# Designing an antibody Fv against glutaredoxin

The target is glutaredoxin from Actinomycetota: MRDGSVMEIVLLSQDHCKWCDDAKAILERITPAYPASFVVVDLDSAAGRELAARGGVLFPPGLFIDGDLFSYGRLSQRKLARELDQQLSNRDQR

The starting Fv, numbered sequentially along each chain: VH: EVQLVESGGGLVQPGGSLRLSCAASGYTFTDYFIHWVRQAPGKGLEWVGYNDPKTGSTNYNEKFKGRFTISSDKSKNTAYLQMNSLRAEDTAVYYCSRLTMLGGFLYWGQGTLVTVSS VL: DIQMTQSPSSLSASVGDRVTITCRASQATDGLLAWYQQKPGKAPKLLIYSVSSLQTGVPSRFSGSGSGTDFTLTISSLQPEDFATYYCQESSRLPITFGQGTKVEIK

Co-folded model of the target and the binder:
Amino acid sequence: MRDGSVMEIVLLSQDHCKWCDDAKAILERITPAYPASFVVVDLDSAAGRELAARGGVLFPPGLFIDGDLFSYGRLSQRKLARELDQQLSNRDQR
Amino acid sequence: EVQLVESGGGLVQPGGSLRLSCAASGYTFTDYFIHWVRQAPGKGLEWVGYNDPKTGSTNYNEKFKGRFTISSDKSKNTAYLQMNSLRAEDTAVYYCSRLTMLGGFLYWGQGTLVTVSS
Amino acid sequence: DIQMTQSPSSLSASVGDRVTITCRASQATDGLLAWYQQKPGKAPKLLIYSVSSLQTGVPSRFSGSGSGTDFTLTISSLQPEDFATYYCQESSRLPITFGQGTKVEIK
């Protein structure tokens, strides 16, 4: 994870959720440009309920980067790319 | 480091009650649910339920609904399993654990044995 | 509820053997499947999460695979310390459910 590992992105998602579908599309489009991967976790699963509670996610989608909440609700590709750039820059300073 | 320590197990008669404790340390207690999982002697693992220490929200395996209550006290970093109307089949080692964001139980206590017998 | 059925219930094997344990879900899961090792008197130890991801500190001889309803834990070359009971666990739905276990014994 920290020694050249991939950034772990978790998308907290729900069926019949347009913003969730949009967020998945954004992740599929931009994560290949980064050392990042993502997994989708159902909001109604045990892990999903705990993740939503831990992050304070009030409505889907929720997006977590390396265990920390990045955002919830409608995902901004521009804001996400800026955050991934920043995370990568922070790792390279070592 | 993350530690979970169960206590309060012992011998109890059928129909009795017992409260188990799970003392947590090494992390921010309110950031994670506490789950209870049990294992009868020589048997497999069975999920009992969880409590969210931040809000008090719970979820239970339907098998235990009405007899078991999971709670927590965030001022003591401790979760509880109150068991009422105990039966012989409730004899088990009881564990508390934390679920990872990808659905695995990484941190476990050592377990506490509850024996329900006349 | 998703019920998890493991097979075999037990097996006998020798050091060096390739061991395969399967877990079948009663309905398709969303990939939140984990595998545990448990030795007598100890809490379960997480081996694999998300079907195929190896937990930190777990030897690379352990691997997981599968999708949908059928999942497999493989031990590529069994070691003396691997004689234990193994459980799968599914958490894509509530309640969280475990397989009944597979006991791996020395032949």
């Amino acid at each position: 994870m920290r020694d050249g590992s991939v950034m772990e992105i978790v998308l907290l998602s729900q069926d019949h959720c347009k913003w969730c579908d949009d967020a998945k599309a954004i992740l599929e489009r931009i994560t290949p440009a980064y050392p990042a991967s993502f997994v989708v976790v159902d909001l109604d699963s045990a892990a999903g309920r705990e993740l939503a509670a831990r992050g304070g996610v009030l409505f889907p989608p929720g997006l977590f980067i390396d265990g920390d909440l990045f955002s919830y609700g409608r995902l901004s590709q521009r804001k996400l790319a800026r955050e991934l750039d920043q995370q990568l820059s922070n790792r390279d300073q070592r | 480091e993350v530690q979970l320590v169960e206590s309060g197990g012992g011998l109890v008669q059928p129909g009795g009650s017992l409260r188990l404790s799970c003392a947590a340390s090494g992390y921010t207690f309110t950031d994670y649910f506490i789950h209870w999982v049990r294992q009868a002697p020589g048997k497999g693992l069975e999920w009992v339920g969880y409590n969210d220490p931040k809000t008090g929200s719970t979820n239970y395996n339907e098998k235990f609904k009405g007899r078991f209550t999971i709670s927590s006290d965030k001022s003591k970093n401790t979760a509880y399993l109150q068991m009422n109307s105990l039966r012989a089949e409730d004899t088990a080692v009881y564990y508390c654990s934390r679920l990872t964001m990808l659905g695995g139980f990484l941190y476990w206590g050592q377990g506490t044995l509850v024996t329900v017998s006349s | 509820d998703i019920q998890m059925t493991q097979s075999p219930s037990s097996l006998s094997a020798s050091v060096g053997d390739r061991v395969t344990i399967t877990c079948r879900a009663s309905q398709a899961t969303d990939g939140l499947l984990a595998w545990y090792q448990q030795k007598p008197g100890k809490a379960p130890k997480l081996l694999i999460y998300s079907v195929s991801s190896l937990q930190t500190g777990v030897p690379s001889r352990f691997s997981g695979s599968g999708s949908g309803t059928d999942f497999t834990l493989t031990i590529s070359s069994l070691q003396p310390e691997d004689f234990a009971t193994y459980y799968c666990q599914e958490s894509s739905r509530l309640p969280i459910t475990f397989g009944q276990g597979t006991k791996v014994e020395i032949k």

All structures and binding effects here come from computation, not from measurement.

1. Heavy-chain D31→S and light-chain I96→L together have a negative predicted effect. In the starting design, D31 grazes target R54 and I96 packs against target A46. The candidate has no reliable pose, so either the lost charge or the reshaped hydrophobic side chain could be responsible.

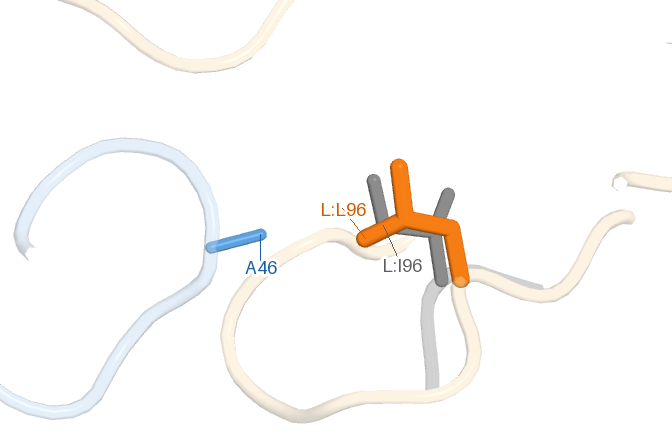
Light-chain I96→L beside target A46, with the old side chain gray, the new one orange and target residues blue. Each close-up shows one of several predicted models, with close polar atoms joined by dashes; the description keeps to bonds found in a majority of the models.

2. With heavy-chain Y32→E and L99→Q and light-chain D30→L, the modelled interaction gets much weaker. Y32 lies against target R54, and L99 against target A46 and A47. No dependable pose emerges. Making both side chains polar may cost more than is gained by removing D30's like charge near target D42.

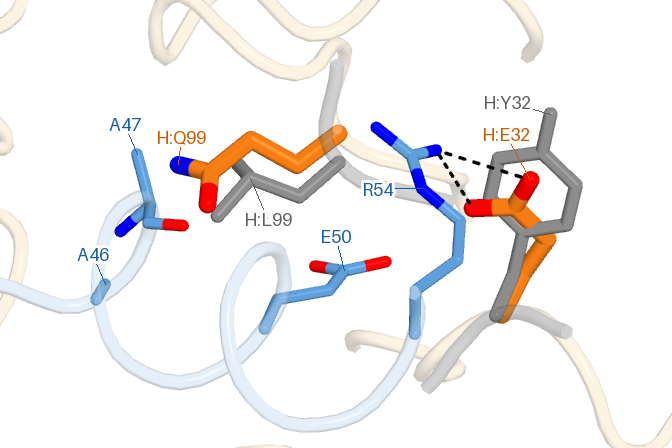
Heavy-chain L99→Q and Y32→E with target A46, A47, E50 and R54.

3. Heavy-chain G103→R is expected to give a much weaker binder. This CDR-H3 glycine just reaches target A47, and with arginine the complex cannot be modelled reliably. There may be no room for a long, charged side chain.

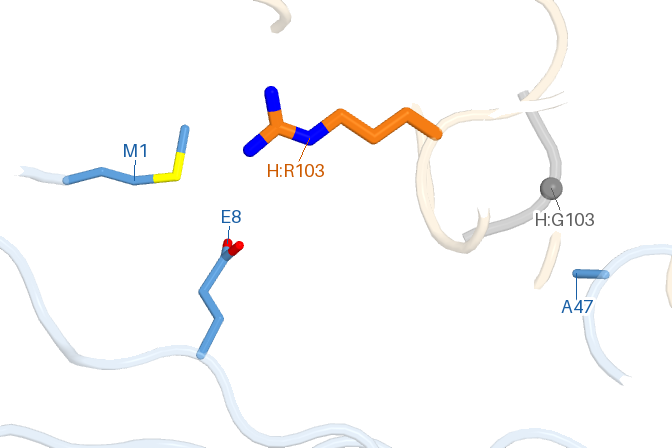
Heavy-chain G103→R laid onto the earlier pose, with target M1, E8 and A47.

4. For light-chain L94→N, the predicted effect is positive. Leucine in this CDR-L3 position packs against target A46 and R49, whereas asparagine rests on target S45 and hydrogen-bonds to the A46 backbone. An amide probably suits the exposed backbone where this target loop enters a helix.

The pose shifts, bringing heavy-chain W47 and Y50 onto target A46, and Y50 onto R49. Heavy-chain L99 leaves target A46, heavy-chain M101 leaves target V10, and light-chain S91 loses its backbone bond to A46. This becomes the best design so far.

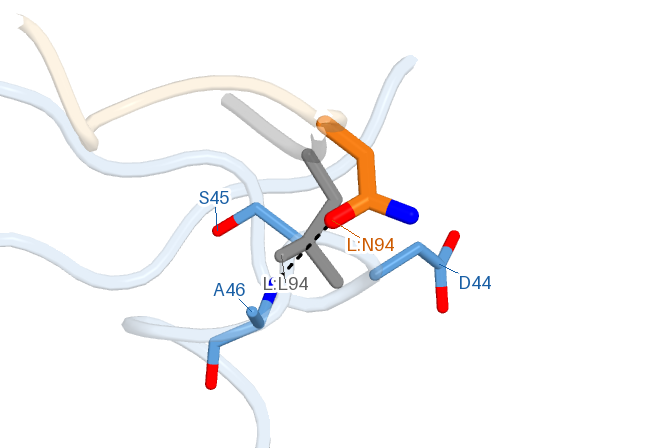
Light-chain L94→N with target D44, S45 and A46, the old binder laid onto the new pose.

5. Combining heavy-chain L99→Y and M101→F with light-chain S92→W makes the modelled interaction much weaker. L99 covers target A47, M101 meets target L51, R54, F64 and G67, and S92 sits against target V41 with a backbone bond to D42. The candidate finds no convincing pose. The added rings may crowd the interface, though none can be singled out.

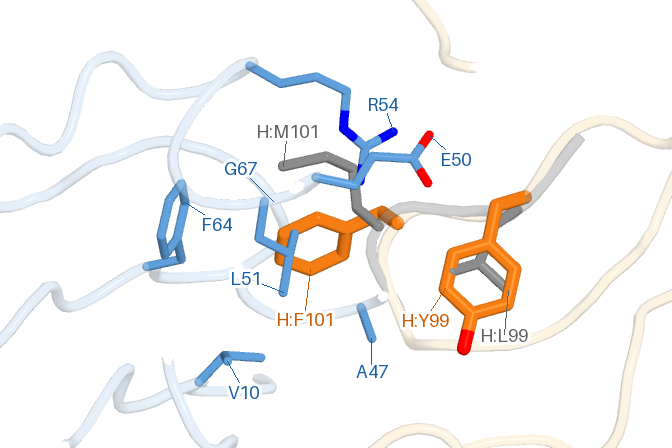
Heavy-chain M101→F and L99→Y with target V10, A47, L51, R54 and F64.

6. The candidate with heavy-chain M101→H and light-chain L54→M and R93→Y is expected to be a weaker binder. H101 reaches target D66 and G67 but gives up L51, R54 and F64, suggesting that a polar ring suits this partly hydrophobic patch poorly. M54 loses leucine's faint touch on target R2, and Y93, like arginine, only brushes target S45. Light-chain Y49 gains a hydrogen bond to target E8, while heavy-chain Y50 leaves target R49.

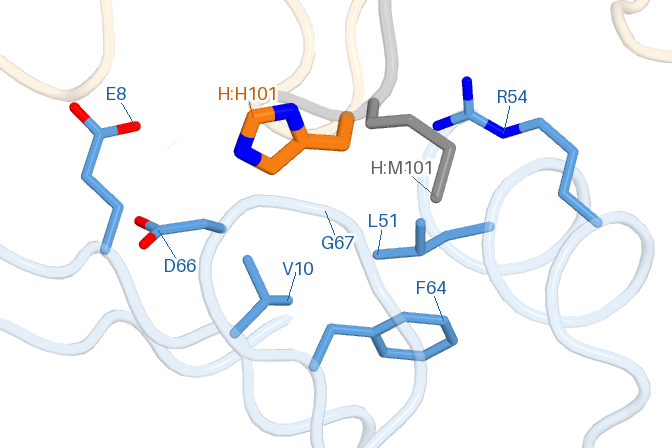
Heavy-chain M101→H with target L51, R54, F64, D66 and G67.

7. Heavy-chain L102→Q with light-chain N94→L has a strongly negative predicted effect. L102 only skims target E8 and V10, while N94 bonds to the target A46 backbone. No reliable pose remains. Leucine cannot make that side-chain bond, which is a likely cause, but Q102 may contribute.

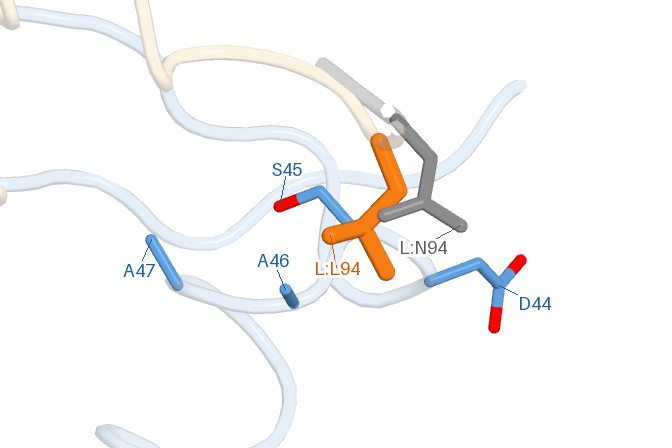
Light-chain N94→L laid onto the earlier pose, with target D44, S45, A46 and A47.

8. When heavy-chain M101→S accompanies light-chain N94→L, the modelled interaction gets far weaker. The pose is uncertain. Serine is probably too short to cover target L51 and F64 as methionine does, and the amide that bonds to target A46 is also gone.

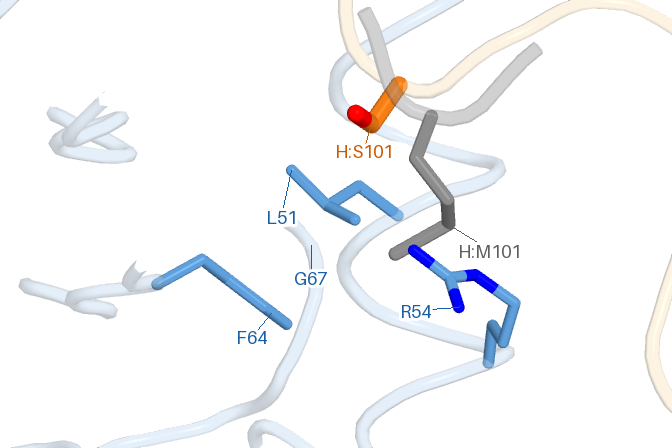
Heavy-chain M101→S with target L51, R54, F64 and G67.

9. Heavy-chain M101→F and light-chain S92→N and R93→I yield a candidate expected to be a stronger binder. F101 keeps target L51, F64 and G67, gives up R54 and adds V10 and D66, as a broad nonpolar ring might on this patch. N92 stays against target V41 and hydrogen-bonds to the backbone of both V40 and D42, where serine bonded only to D42. I93 grazes target S45 as before.

Light-chain N94 adds a bond to the target D44 backbone and light-chain Y49 one to target E8, while heavy-chain Y50 leaves target R49. No swap is isolated, but F101 was also in candidate 5, so its partners there probably caused that loss. All three swaps carry forward.

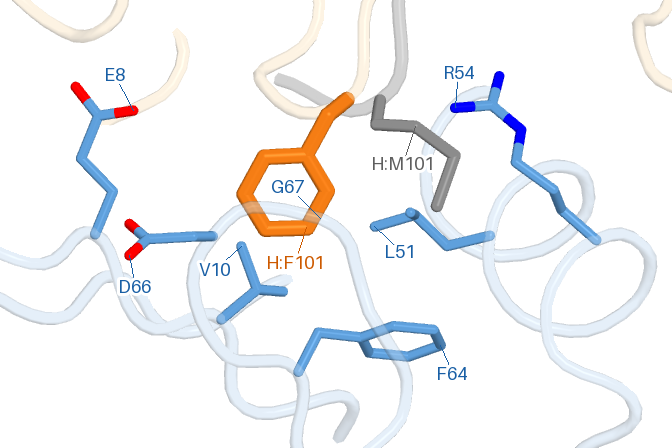
Heavy-chain M101→F with target V10, L51, F64, D66 and G67.

10. The predicted effect of light-chain S91→G and N94→L is strongly negative. Glycine, like serine, only brushes the target around S45 and A47. L94 packs against target S45, A46 and R49 but loses the backbone bonds to D44 and A46. Light-chain N92 trades its bond to target V40 for one to S45, and heavy-chain L99 replaces W47 and Y50 on target A46. As candidate 4 suggests, packing at position 94 seems a poor substitute for hydrogen bonding.

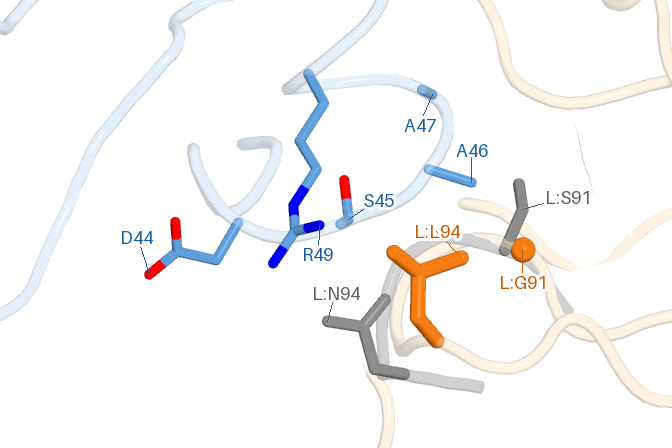
Light-chain N94→L and S91→G with target D44, S45, A46, A47 and R49.

11. Heavy-chain H35→V and F101→S plus light-chain D30→R leave the modelled interaction much weaker. H35 hydrogen-bonds to target E50, F101 covers the patch around target V10 and L51, and D30 skims target V39 and V40. The candidate has no trustworthy pose, plausibly because it removes a polar anchor and a hydrophobic one together.

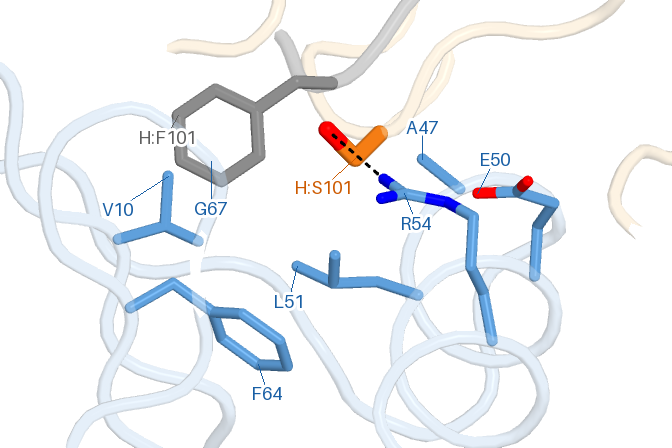
Heavy-chain F101→S with target V10, L51, F64 and G67.

12. With light-chain Y49→D and L54→K, the modelled interaction gets stronger. Framework Y49 packs against and hydrogen-bonds to target E8, whereas aspartate forms a salt bridge with target R2. K54 lightly touches target R2 and D3, where leucine had no lasting contact. Light-chain S53 also bonds to target R2, heavy-chain L102 packs against it, and light-chain D30 settles on target V40. Charge pairing with the target's N-terminal loop is the likely benefit, although the swaps are not tested separately. Both join the best design so far.

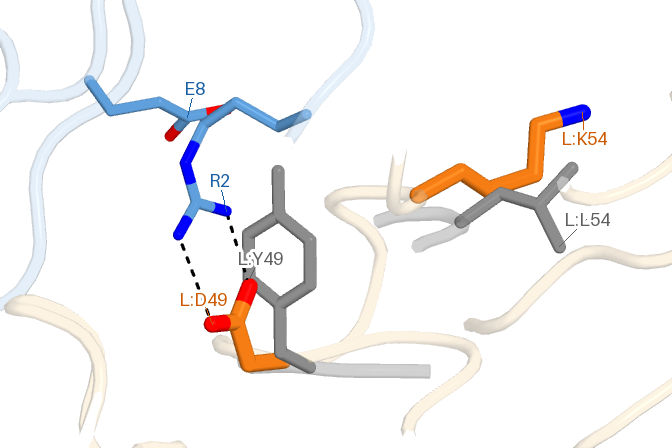
Light-chain Y49→D and L54→K with target R2 and E8.

13. Heavy-chain F33→S and G103→A with light-chain K54→R are expected to make a far weaker binder. F33 spans target R49, E50 and A53. Serine keeps the backbone bond and packing at E50 but loses the other two. A103 still grazes target A47, and R54 of the light chain stays peripheral near the target's N-terminus. Heavy-chain Y50 gains target E50, and light-chain D30 loses target V40. Removing the ring from the helix surface is the likeliest cause.

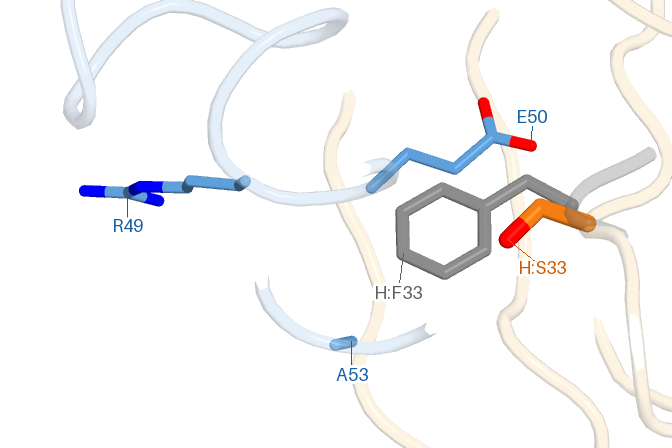
Heavy-chain F33→S with target R49, E50 and A53.

14. Light-chain L32→I has a negative predicted effect. Both side chains pack against target V39 and V41, but heavy-chain L102 loses its contact with target R2. The local contacts do not explain the result; isoleucine's branch near the backbone may fit less well.

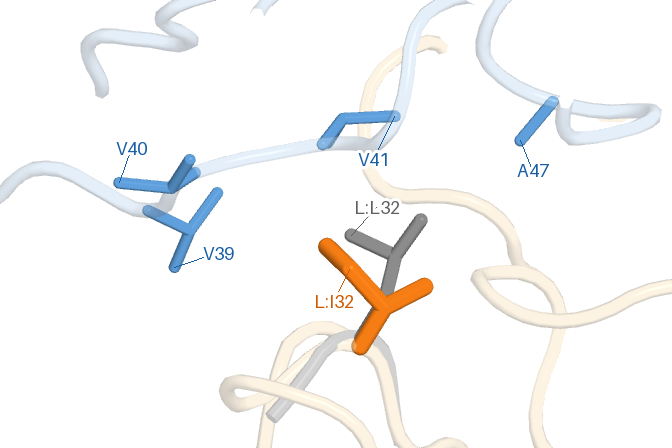
Light-chain L32→I with target V39, V40, V41 and A47.

15. The candidate carrying heavy-chain L99→D and L102→W and light-chain L32→I is expected to be a much weaker binder. The original leucines meet, respectively, target A47, target R2 and E8, and target V39 and V41. No reliable pose is found. I32 is unfavorable alone, and a charge against A47 or extra bulk at 102 may compound it.

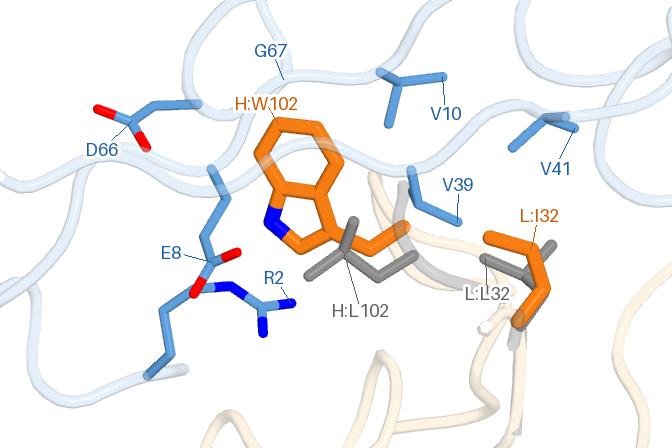
Heavy-chain L102→W and light-chain L32→I laid onto the earlier pose, with target R2, E8, V39 and V41.

16. After heavy-chain D31→Y and F33→R and light-chain L32→W, the modelled interaction is far weaker. D31 only brushes target R54, but F33 covers the target helix and L32 covers target V39 and V41. The pose is unresolved. Arginine near target R49 could be repelled, and tryptophan may be too large for the valines.

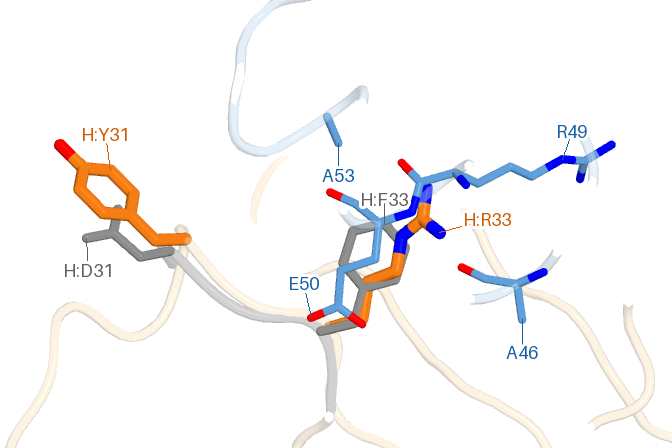
Heavy-chain F33→R and D31→Y laid onto the earlier pose, with target A46, R49, E50 and A53.

17. For heavy-chain D52→I, the predicted effect is strongly negative. Aspartate just reaches target A53, and isoleucine makes no consistent contact. So small a change in contacts does not explain the loss; D52 may help shape CDR-H2.

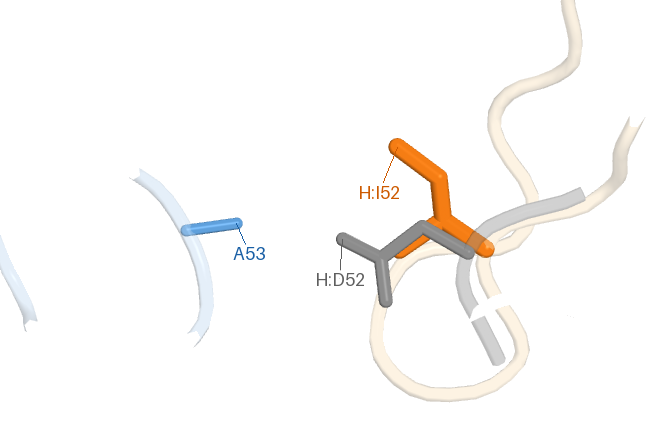
Heavy-chain D52→I beside target A53.

18. Heavy-chain F101→K makes the modelled interaction much weaker. In the best design so far, F101 packs against target E8, V10, D66 and G67. Lysine touches L51 and G67 and forms no salt bridge with the nearby acids. Heavy-chain L102 loses target R2 and E8, and light-chain S53 loses its bond to E8. The site appears to need nonpolar bulk more than a countercharge.

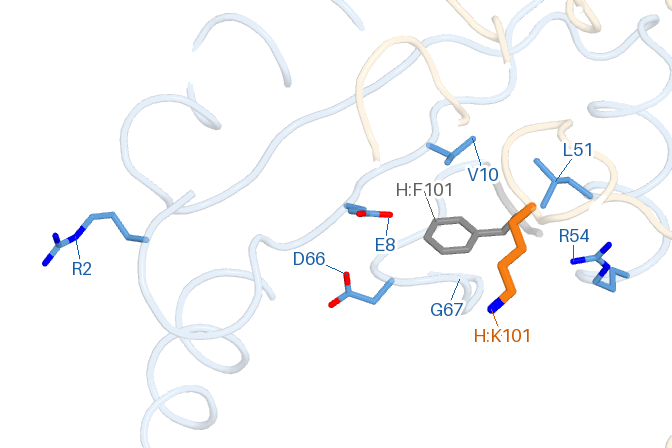
Heavy-chain F101→K with target E8, V10, L51, D66 and G67.

The best design overall is candidate 12, with a confidently modelled interface and much stronger predicted binding than the start. It carries heavy-chain M101→F and light-chain Y49→D, L54→K, S92→N, R93→I and L94→N.

Its sequence: VH: EVQLVESGGGLVQPGGSLRLSCAASGYTFTDYFIHWVRQAPGKGLEWVGYNDPKTGSTNYNEKFKGRFTISSDKSKNTAYLQMNSLRAEDTAVYYCSRLTFLGGFLYWGQGTLVTVSS VL: DIQMTQSPSSLSASVGDRVTITCRASQATDGLLAWYQQKPGKAPKLLIDSVSSKQTGVPSRFSGSGSGTDFTLTISSLQPEDFATYYCQESNINPITFGQGTKVEIK

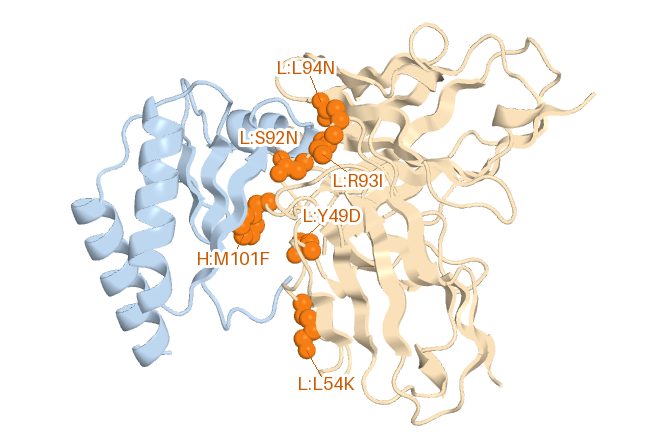
The final complex, with the target pale blue, the binder pale orange and side chains that differ from the start as orange spheres.

The predictions favor a binder that pairs nonpolar packing with hydrogen bonds to the target's backbone. Along the target helix from A46 to R54, they favor aromatic heavy-chain Y32, F33, W47 and Y50, with H35 bonding to target E50 and L99 covering target A47. Heavy-chain 101 does best with phenylalanine near target V10, and light-chain 32 with leucine on target V39 and V41.

Asparagines at light-chain 92 and 94 suit the target backbone from V40 to A46, with the clearest evidence for 94. At the target's N-terminus, the models favor an acid at light-chain 49 facing R2, supported by hydrogen bonds from light-chain S53, Q55 and T56.

The predictions argue against leucine at light-chain 94, isoleucine at light-chain 32, and lysine at heavy-chain 101. Heavy-chain D52 and G103 are best kept despite their faint contacts. On evidence from combined swaps only, small or polar residues at heavy-chain 101 and replacements for heavy-chain F33 or L99 are also disfavored.